Any binder at this site had to reconcile different kinds of chemistry. One part of the surface was an exposed strand, offering backbone hydrogen bonds beside a cluster of acidic side chains. Another was helical, with aromatic and aliphatic residues among charged ones, and ran into a polar loop. The problem was to cover the greasy patches without leaving polar groups stranded.

The target was an RNA polymerase sigma subunit from Alistipes, possibly a single domain of it: MLGLYVAAPLKRKWSQELFDDETGEVISVDRSELIAAAGTKIDDDLLTRIQFHLQAGDITCVEVTNQLRLGEERAAYGLIPWSVTALIGKKRRKLLLYADSARMALDVAKDWIELNCSGPFHIVGLKMFDHCVFIKEPQKEVDPNESAEEQDGEAPEFYKVEVALRYRDTGTTRNDTFVLLTKDVDTAATAIHDWIVHDVRNNPDLDDAQKAAALDFDLTVISGVTIPCYGFIEREFSEVYYAHRPNGLE

The starting design was an 89-residue minibinder: GKSKIRIFQRLEEVDGEFFLNLSMIEYDREEGILGTIRLSARITKDSISVDEESKNFDKSDPVYIGALELFDQLLLAAVREFKKWLKSQ

A model of the two together, with the target as the first chain:
Amino acid sequence: MLGLYVAAPLKRKWSQELFDDETGEVISVDRSELIAAAGTKIDDDLLTRIQFHLQAGDITCVEVTNQLRLGEERAAYGLIPWSVTALIGKKRRKLLLYADSARMALDVAKDWIELNCSGPFHIVGLKMFDHCVFIKEPQKEVDPNESAEEQDGEAPEFYKVEVALRYRDTGTTRNDTFVLLTKDVDTAATAIHDWIVHDVRNNPDLDDAQKAAALDFDLTVISGVTIPCYGFIEREFSEVYYAHRPNGLE
Amino acid sequence: GKSKIRIFQRLEEVDGEFFLNLSMIEYDREEGILGTIRLSARITKDSISVDEESKNFDKSDPVYIGALELFDQLLLAAVREFKKWLKSQ
């Protein structure tokens, strides 16, 4: 089991009684807690927790797999990139985020603006941005009072970067597009390379030989342009929001 | 750094059942999401069920404990509202 992946959401279950001081009634509540999401790698700590809950009897079985399929367990066809334009105060602002639909993109953007901005706002545009990969790191420092100290061009900006990957094994070329917060195009190229290496190494559909071939590439920047972006909403923010939505749509 | 805590809560009626949702995000501008707590309840004539998903909170953390206490109070209130709603149907 160690080193495998949780194939289905692992939950423990129990019953609890709550006492209502206002009515004097006791209500019975059936509770469940997520121990590990589908796709979670089983390390020593998780294995210990699983064994504890199996012994306690609040888990009956654990489904495991040696193949990881990230994103499929989120009850959607996957989160994809969106661009949302909002009028915040009197200024038009572009937000980049992940969502599974226009409705979700709208809801995520509204919640993020309420958390991070003040004053009136409304959404004026939505656009699917599905041909790009958003790289969430590094995170931007947001302190307008420090901008005067960053005149040497070290301030990070959002870049849209198109790269060509040339695979040495086959000589074939693939173009990919990325959006990330970075200092310059050269820093972006390094971050993109590291992202691709990580993505290949964690791909469950590839065996070791296939991974080695997929890592044997040259990366060339085709273009790198700054884009106007007010906020980049982390994938994790969307994942929290998405998992909390009621299943009321058919 | 200074983190912010945001609480989202919502009570909805869908097809004769009540759904109570609470989520809490601890967020830092520089580090991003530090932890999350999600609690969902489904209230029906026959049962009350609660699902919990939390990430990066120790079970002894006062924020985590406070979120559970808040949710239980909201759940009791939601059950009272559900009973009133049933009588009004």

Every structure here was modelled, and every verdict on binding was a prediction drawn from that modelled interface, with nothing measured. Each step made substitutions in the binder and compared the result with the best design so far, the incumbent.

## Step 1: E52M and E53A

On the binder's fourth strand, E52 paired its backbone with the target's S32 and L34 while lying against the like-charged E33. Its neighbor E53 rested on target L34. The calculation was indifferent to E52M with E53A, and the starting design stayed. Methionine kept the backbone bonds and removed the repulsion, and alanine still reached L34, suggesting that neither acidic group was essential.

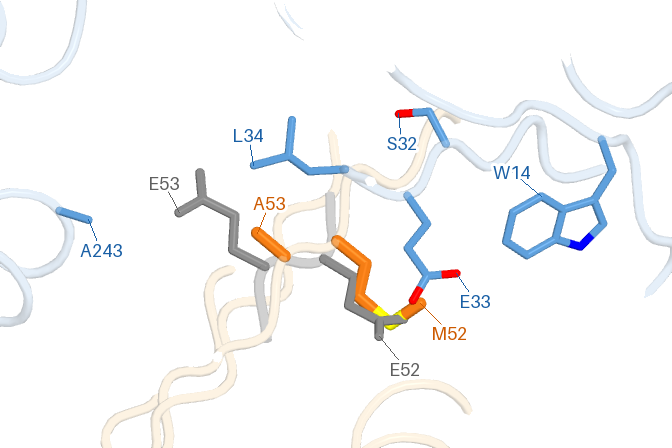
E52M and E53A near target S32, E33 and L34, with old side chains gray, new ones orange and target residues blue. These views use one predicted model apiece and draw its polar contacts as dashes; the description keeps to bonds found in a majority of the models.

## Step 2: G32A and R80I

G32, on the third strand, grazed target E234. R80, on the binder's helix, formed salt bridges with target D20 and E22 and lay against T23. Together, G32A and R80I were disfavored by the calculation. Alanine made no lasting contact, and isoleucine only brushed D20. Taking a positive charge from this acidic patch was a plausible cost, though the glycine change could have contributed.

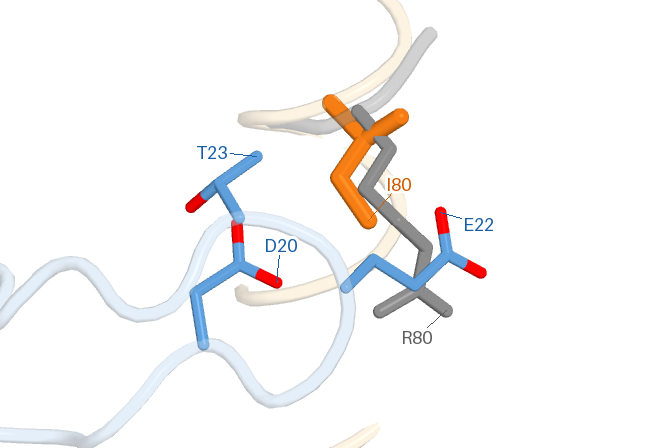
R80I beside target D20, E22 and T23.

## Step 3: E12W, E30Q and L76I

Binder E12, on the first strand, skimmed target P246, and the loop residue E30 had no steady partner. L76, on the helix, lay against target L18, D20 and I27. E12W, E30Q and L76I left the prediction about level and were dropped. Tryptophan settled on P246, glutamine stayed free, and isoleucine kept leucine's partners, as might be expected of an isomer.

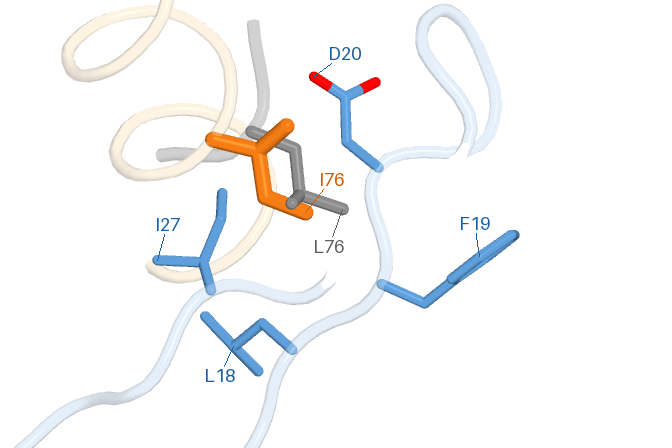
L76I among target L18, F19, D20 and I27.

## Step 4: S23T, R38Y and E53I

S23, on the second strand, touched target H244; R38, on the third, touched A243; and E53 touched L34. The calculation saw little to choose between the incumbent and S23T with R38Y and E53I. Threonine left H244 and only grazed target Y241, while tyrosine reached V240 and H244, and isoleucine reached L34 and H244. Gains and losses may have cancelled.

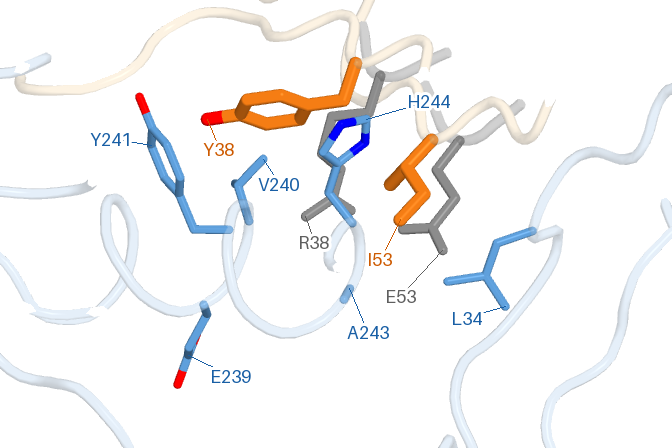
R38Y and E53I with target L34, V240, A243 and H244.

## Step 5: F8L

F8, on the first strand, held its ring against the target's acidic D111. F8L was favored by the calculation and became the incumbent. Leucine lay instead against target D107 and Y241, while binder R6 gained a salt bridge to target E114. An aromatic face is a poor partner for a carboxylate, and the smaller, flexible side chain probably fitted more easily against the tyrosine.

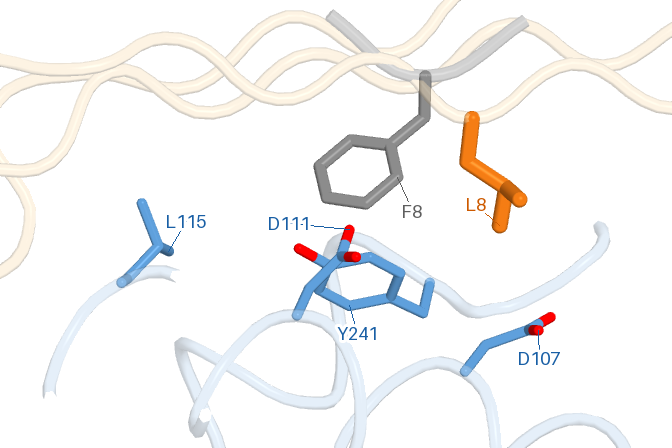
F8L with target D107, D111, L115 and Y241.

## Step 6: I48T and R80K

I48, on the fourth strand, covered target I27 and V29 and bonded through its backbone to D30. R80 still bridged target D20 and E22. The calculation disfavored I48T with R80K. Threonine kept V29 and the backbone bond but lost I27; lysine kept the salt bridges but no longer nestled against E22 and T23. Either a polar group on a greasy patch or the loss of arginine's broad contact could have been responsible.

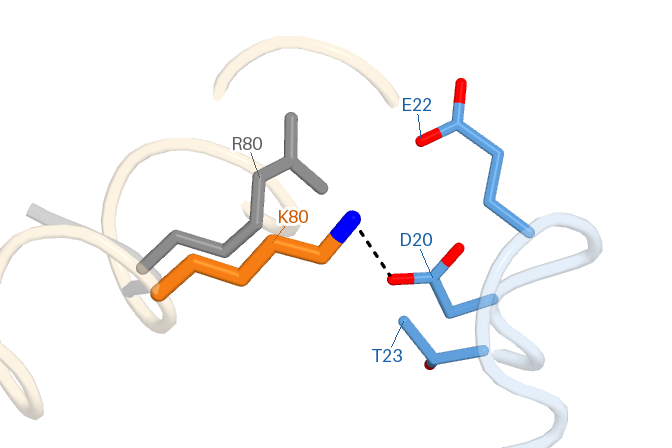
R80K facing target D20, E22 and T23.

## Step 7: E12R and K55R

In the incumbent, E12 now formed a salt bridge with target R245, while K55, on the fourth strand, just reached E236. E12R with K55R made no real difference to the calculation, so neither was kept. R12 found no steady partner, whereas R55 bridged to target E236. One ion pair had apparently been traded for another.

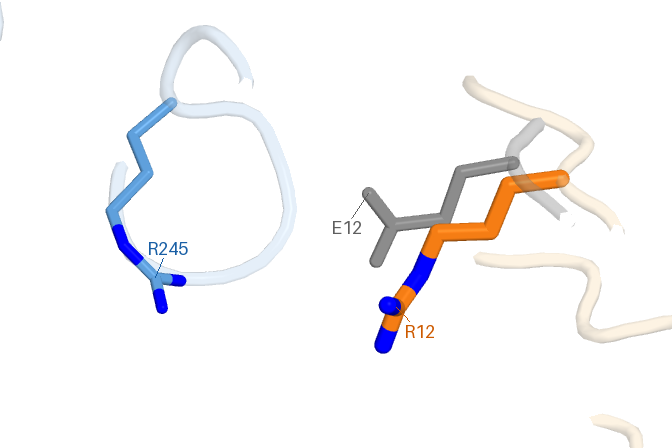
E12R near target R245.

## Step 8: N21V and I33V

N21, on the second strand, touched target A243 and hydrogen-bonded to the backbone of H244. I33, on the third, lay on target E236 and F237. N21V with I33V was favored by the calculation, and both were carried forward. V21 rested on H244, and V33 kept its partners while adding packing and a backbone hydrogen bond to target E234. Binder L8 and R10 also engaged H244. Compact valines, well suited to strands, may have let the sheet sit closer, though their separate shares were unknown.

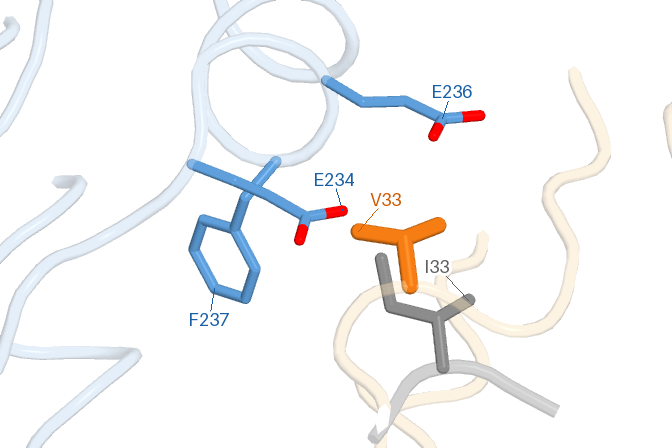
I33V against target E234, E236 and F237.

## Step 9: R38T and K83R

R38 now hydrogen-bonded to target N247 and to the backbone of A243 and R245. K83, on the helix, paired with target E25. With R38T and K83R the prediction hardly moved, and the incumbent stood. Arginine preserved the E25 salt bridge, while threonine merely brushed V240 and A243. Binder R10 took over the backbone bonds, which may explain why R38 could be spared.

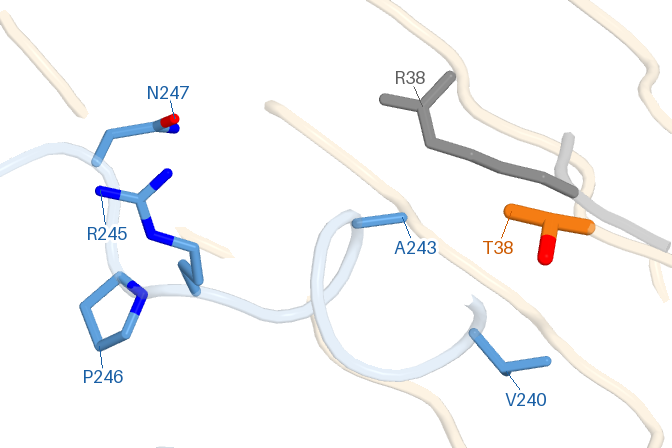
R38T beside target V240, A243, R245 and N247.

## Step 10: V21A, I48K and E53D

V21 rested on target H244, I48 on I27 and V29, and E53 on L34. The combination of V21A, I48K and E53D was disfavored by the calculation. Alanine and aspartate kept their partners, but lysine lost I27, and binder K55 lost its bridge to target E236. As with threonine, position 48 had put a polar side chain on a hydrophobic patch, a likely liability that neither step isolated.

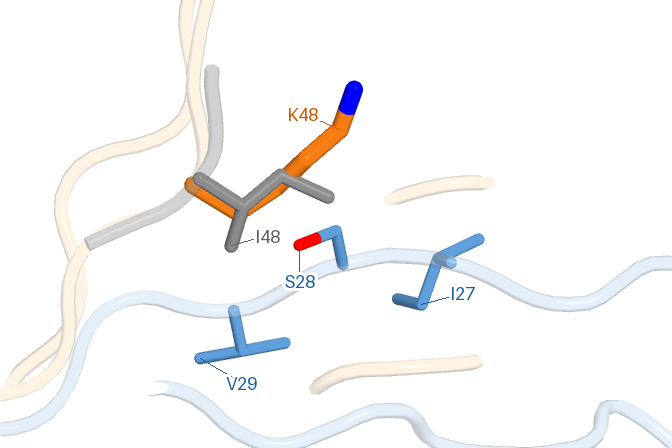
I48K over target I27, S28 and V29.

## Step 11: K4V

K4, on the first strand, lay along target L115 and hydrogen-bonded to its backbone. The calculation disfavored K4V. Valine scarcely reached L115, and binder Y27 and R29 both lost their hold on target W112. Lysine probably suited this spot because it combined a long nonpolar stem with a hydrogen-bonding tip.

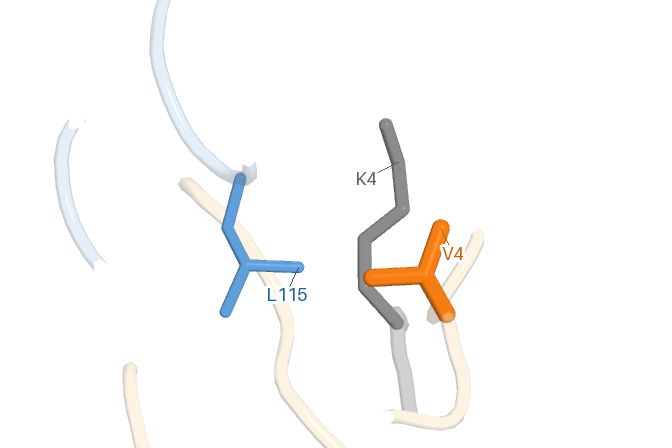
K4V next to target L115.

## Step 12: S23H and R29W

S23 touched and hydrogen-bonded to target H244. R29, in a binder loop, lay on target W112 and N116 and bonded to the backbone of Y230. S23H with R29W was strongly disfavored by the calculation. The binder shifted on the target, neither new residue held a contact, and L8 and R10 lost interactions with H244. The bulky rings may not have fitted the original arrangement, but the blame could not be divided.

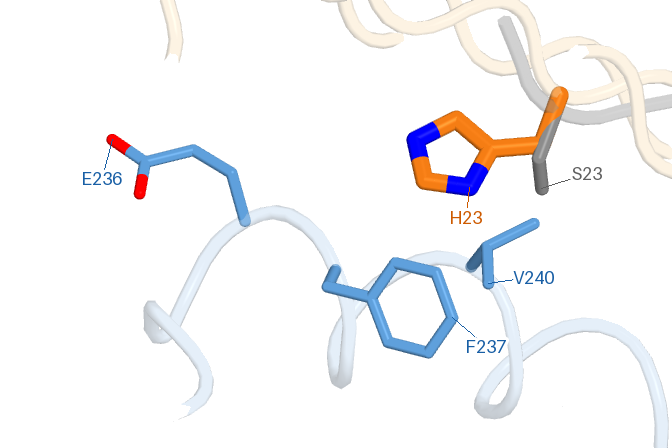
S23H near target E236, F237 and V240, with the old binder laid onto the new pose.

## Step 13: I48L

I48 still covered target I27 and V29. On its own, I48L was neither favored nor disfavored, and isoleucine stayed. Leucine kept V29 and the backbone bond to target D30 but gave up I27. Threonine and lysine had lost that same contact, so if they had done harm, their polarity was the likelier cause.

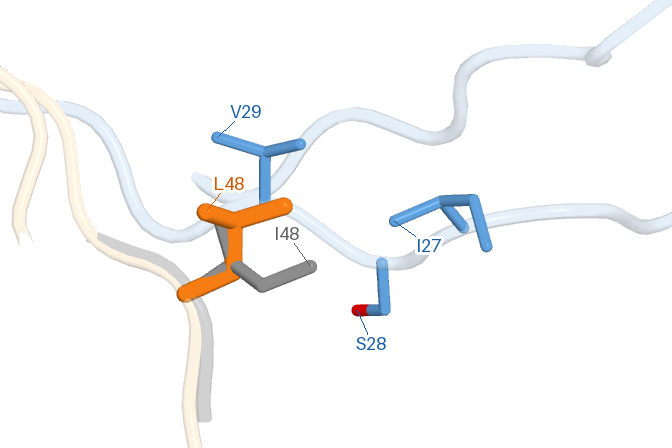
I48L alongside target I27, S28 and V29.

## Step 14: E52D

E52 remained paired with the backbone of target S32 and L34, close to the acidic E33. Shortening it, in E52D, was disfavored by the calculation. Aspartate made the same contacts, so these did not explain the result, although binder E53 and K55 lost their links to target L34 and E236. Aspartate's poor fit to strands is a possible reason, consistent with the earlier tolerance of methionine.

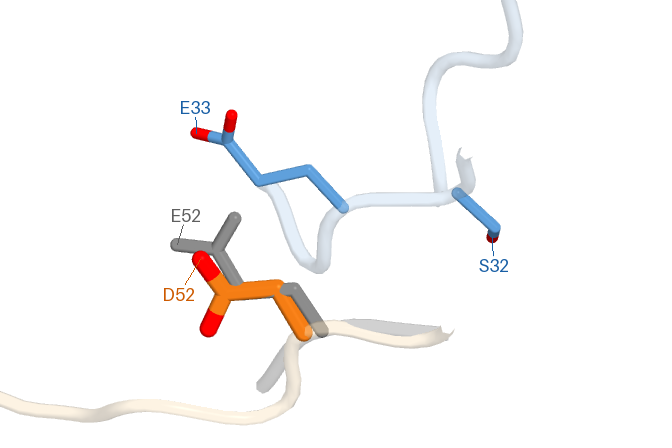
E52D beside target S32 and E33.

## Step 15: R6H, S40Q and V50I

R6, on the first strand, touched target D111 and L115 and bridged to E114. S40, on the third, grazed N247. V50, on the fourth, lay on target V29 and R31, pairing its backbone with D30 and S32. The calculation favored R6H, S40Q and V50I together, making this the incumbent. Histidine exchanged the salt bridge for hydrogen bonds to D111 and Y241, glutamine bonded to the side chain and backbone of N247, and isoleucine kept valine's partners. Better polar matching or fuller packing could each have helped.

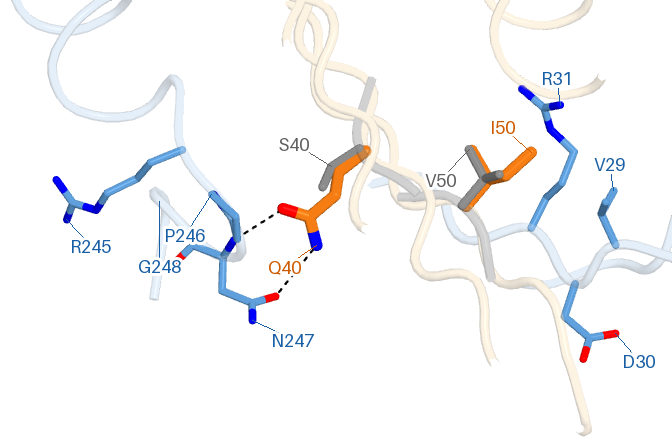
V50I and S40Q with target V29, D30, R31 and N247.

## Step 16: R10A and D51N

R10, on the first strand, stretched along target H244 and R245 and bonded to the backbone of H244. D51, on the fourth, only skimmed S32. R10A with D51N was disfavored by the calculation. Alanine hardly reached H244, and asparagine made only glancing contacts. Losing arginine's grip on the loop seemed the likelier cost.

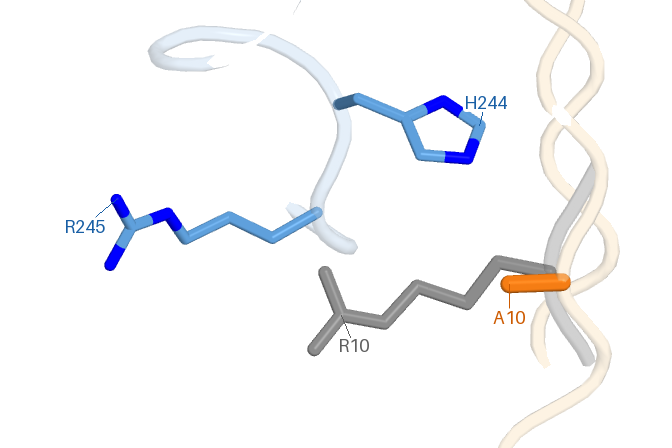
R10A near target H244 and R245.

## Step 17: V33A and L76F

V33 lay on target E234, E236 and F237, with a backbone bond to E234, while L76 now touched only D20. The calculation heavily disfavored V33A with L76F. Alanine retained only E236, and binder S23 lost target H244. Phenylalanine spread across target L18, F19, D20 and I27, so wider contact was no guarantee of better predicted binding. Uncovering F237, crowding by the new ring, or both may have been at fault.

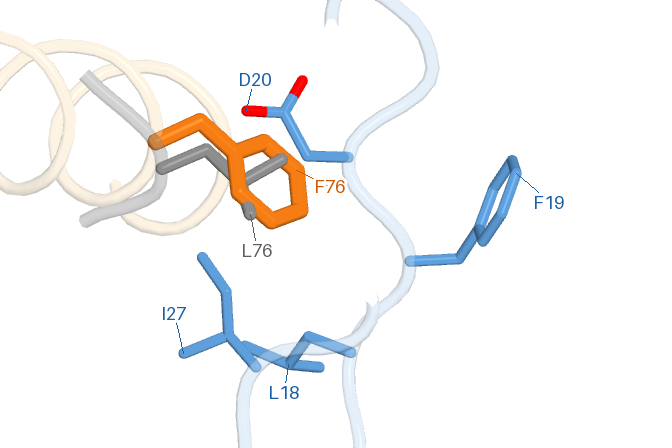
L76F against target L18, F19, D20 and I27.

## Step 18: H6W and E53Y

H6 hydrogen-bonded to target D111 and Y241, and E53 lay on L34 and L249. H6W with E53Y was disfavored by a wide margin. Tryptophan reached target F237 and V240 but made neither hydrogen bond, and tyrosine kept only L34. Binder L8 lost Y241 and H244, and R10 lost its bond to H244. The large indole may have displaced its neighbors, though tyrosine's part was not separated.

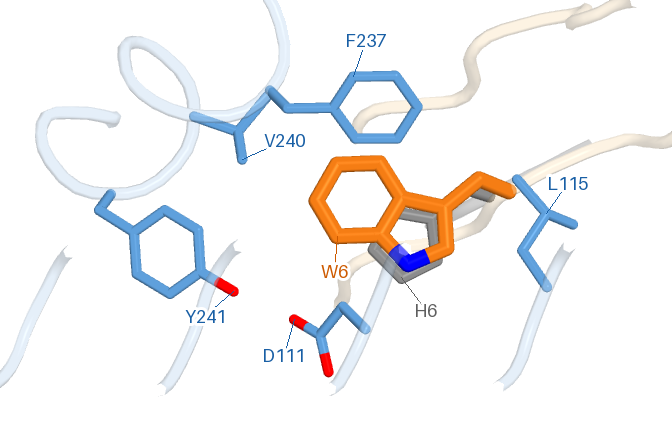
H6W among target D111, L115, F237, V240 and Y241.

## What this target wants

The best design came from step 15 and carried R6H, F8L, N21V, I33V, S40Q and V50I. The calculation favored it by far over the start, and its predicted interface was confident.

Its sequence was: GKSKIHILQRLEEVDGEFFLVLSMIEYDREEGVLGTIRLQARITKDSISIDEESKNFDKSDPVYIGALELFDQLLLAAVREFKKWLKSQ

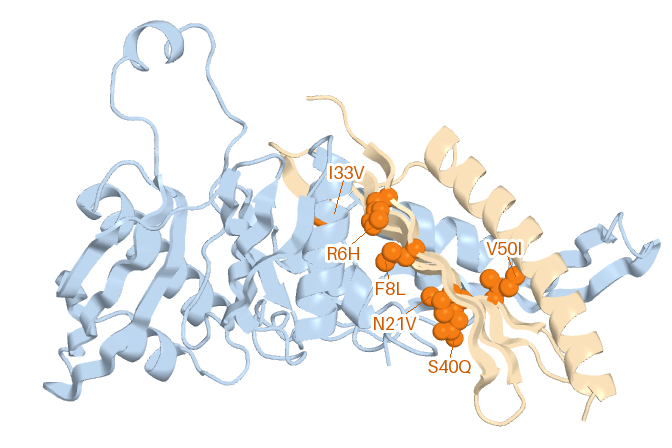
The final complex, with the target pale blue, the binder pale orange and side chains that differ from the start as orange spheres.

Along the target's exposed strand, the predictions favored backbone pairing through binder positions 48, 50 and 52, with branched hydrophobic side chains at 48 and 50 covering target V29. Glutamate or methionine served at 52. The target's acidic D20, E22 and E25 were met by arginine at 80 and a basic residue at 83.

Across the helices and loop, the predictions favored modest nonpolar side chains: leucine at 8 by target Y241, valine at 21 on H244, and valine at 33, beside I25, on F237. Around them the favored design placed hydrogen-bonding groups of suitable reach, namely H6, R10, S23, Y27, R29 and Q40, while K4 rested on target L115. Positions 12 and 38 appeared more forgiving.

The predictions argued against shortening K4 or putting aspartate at 52. Less certainly, because these substitutions came in combinations, they argued against polar residues at 48, replacing R80, alanine at 10 or 33, and larger aromatic side chains at 6, 23, 29, 53 or 76.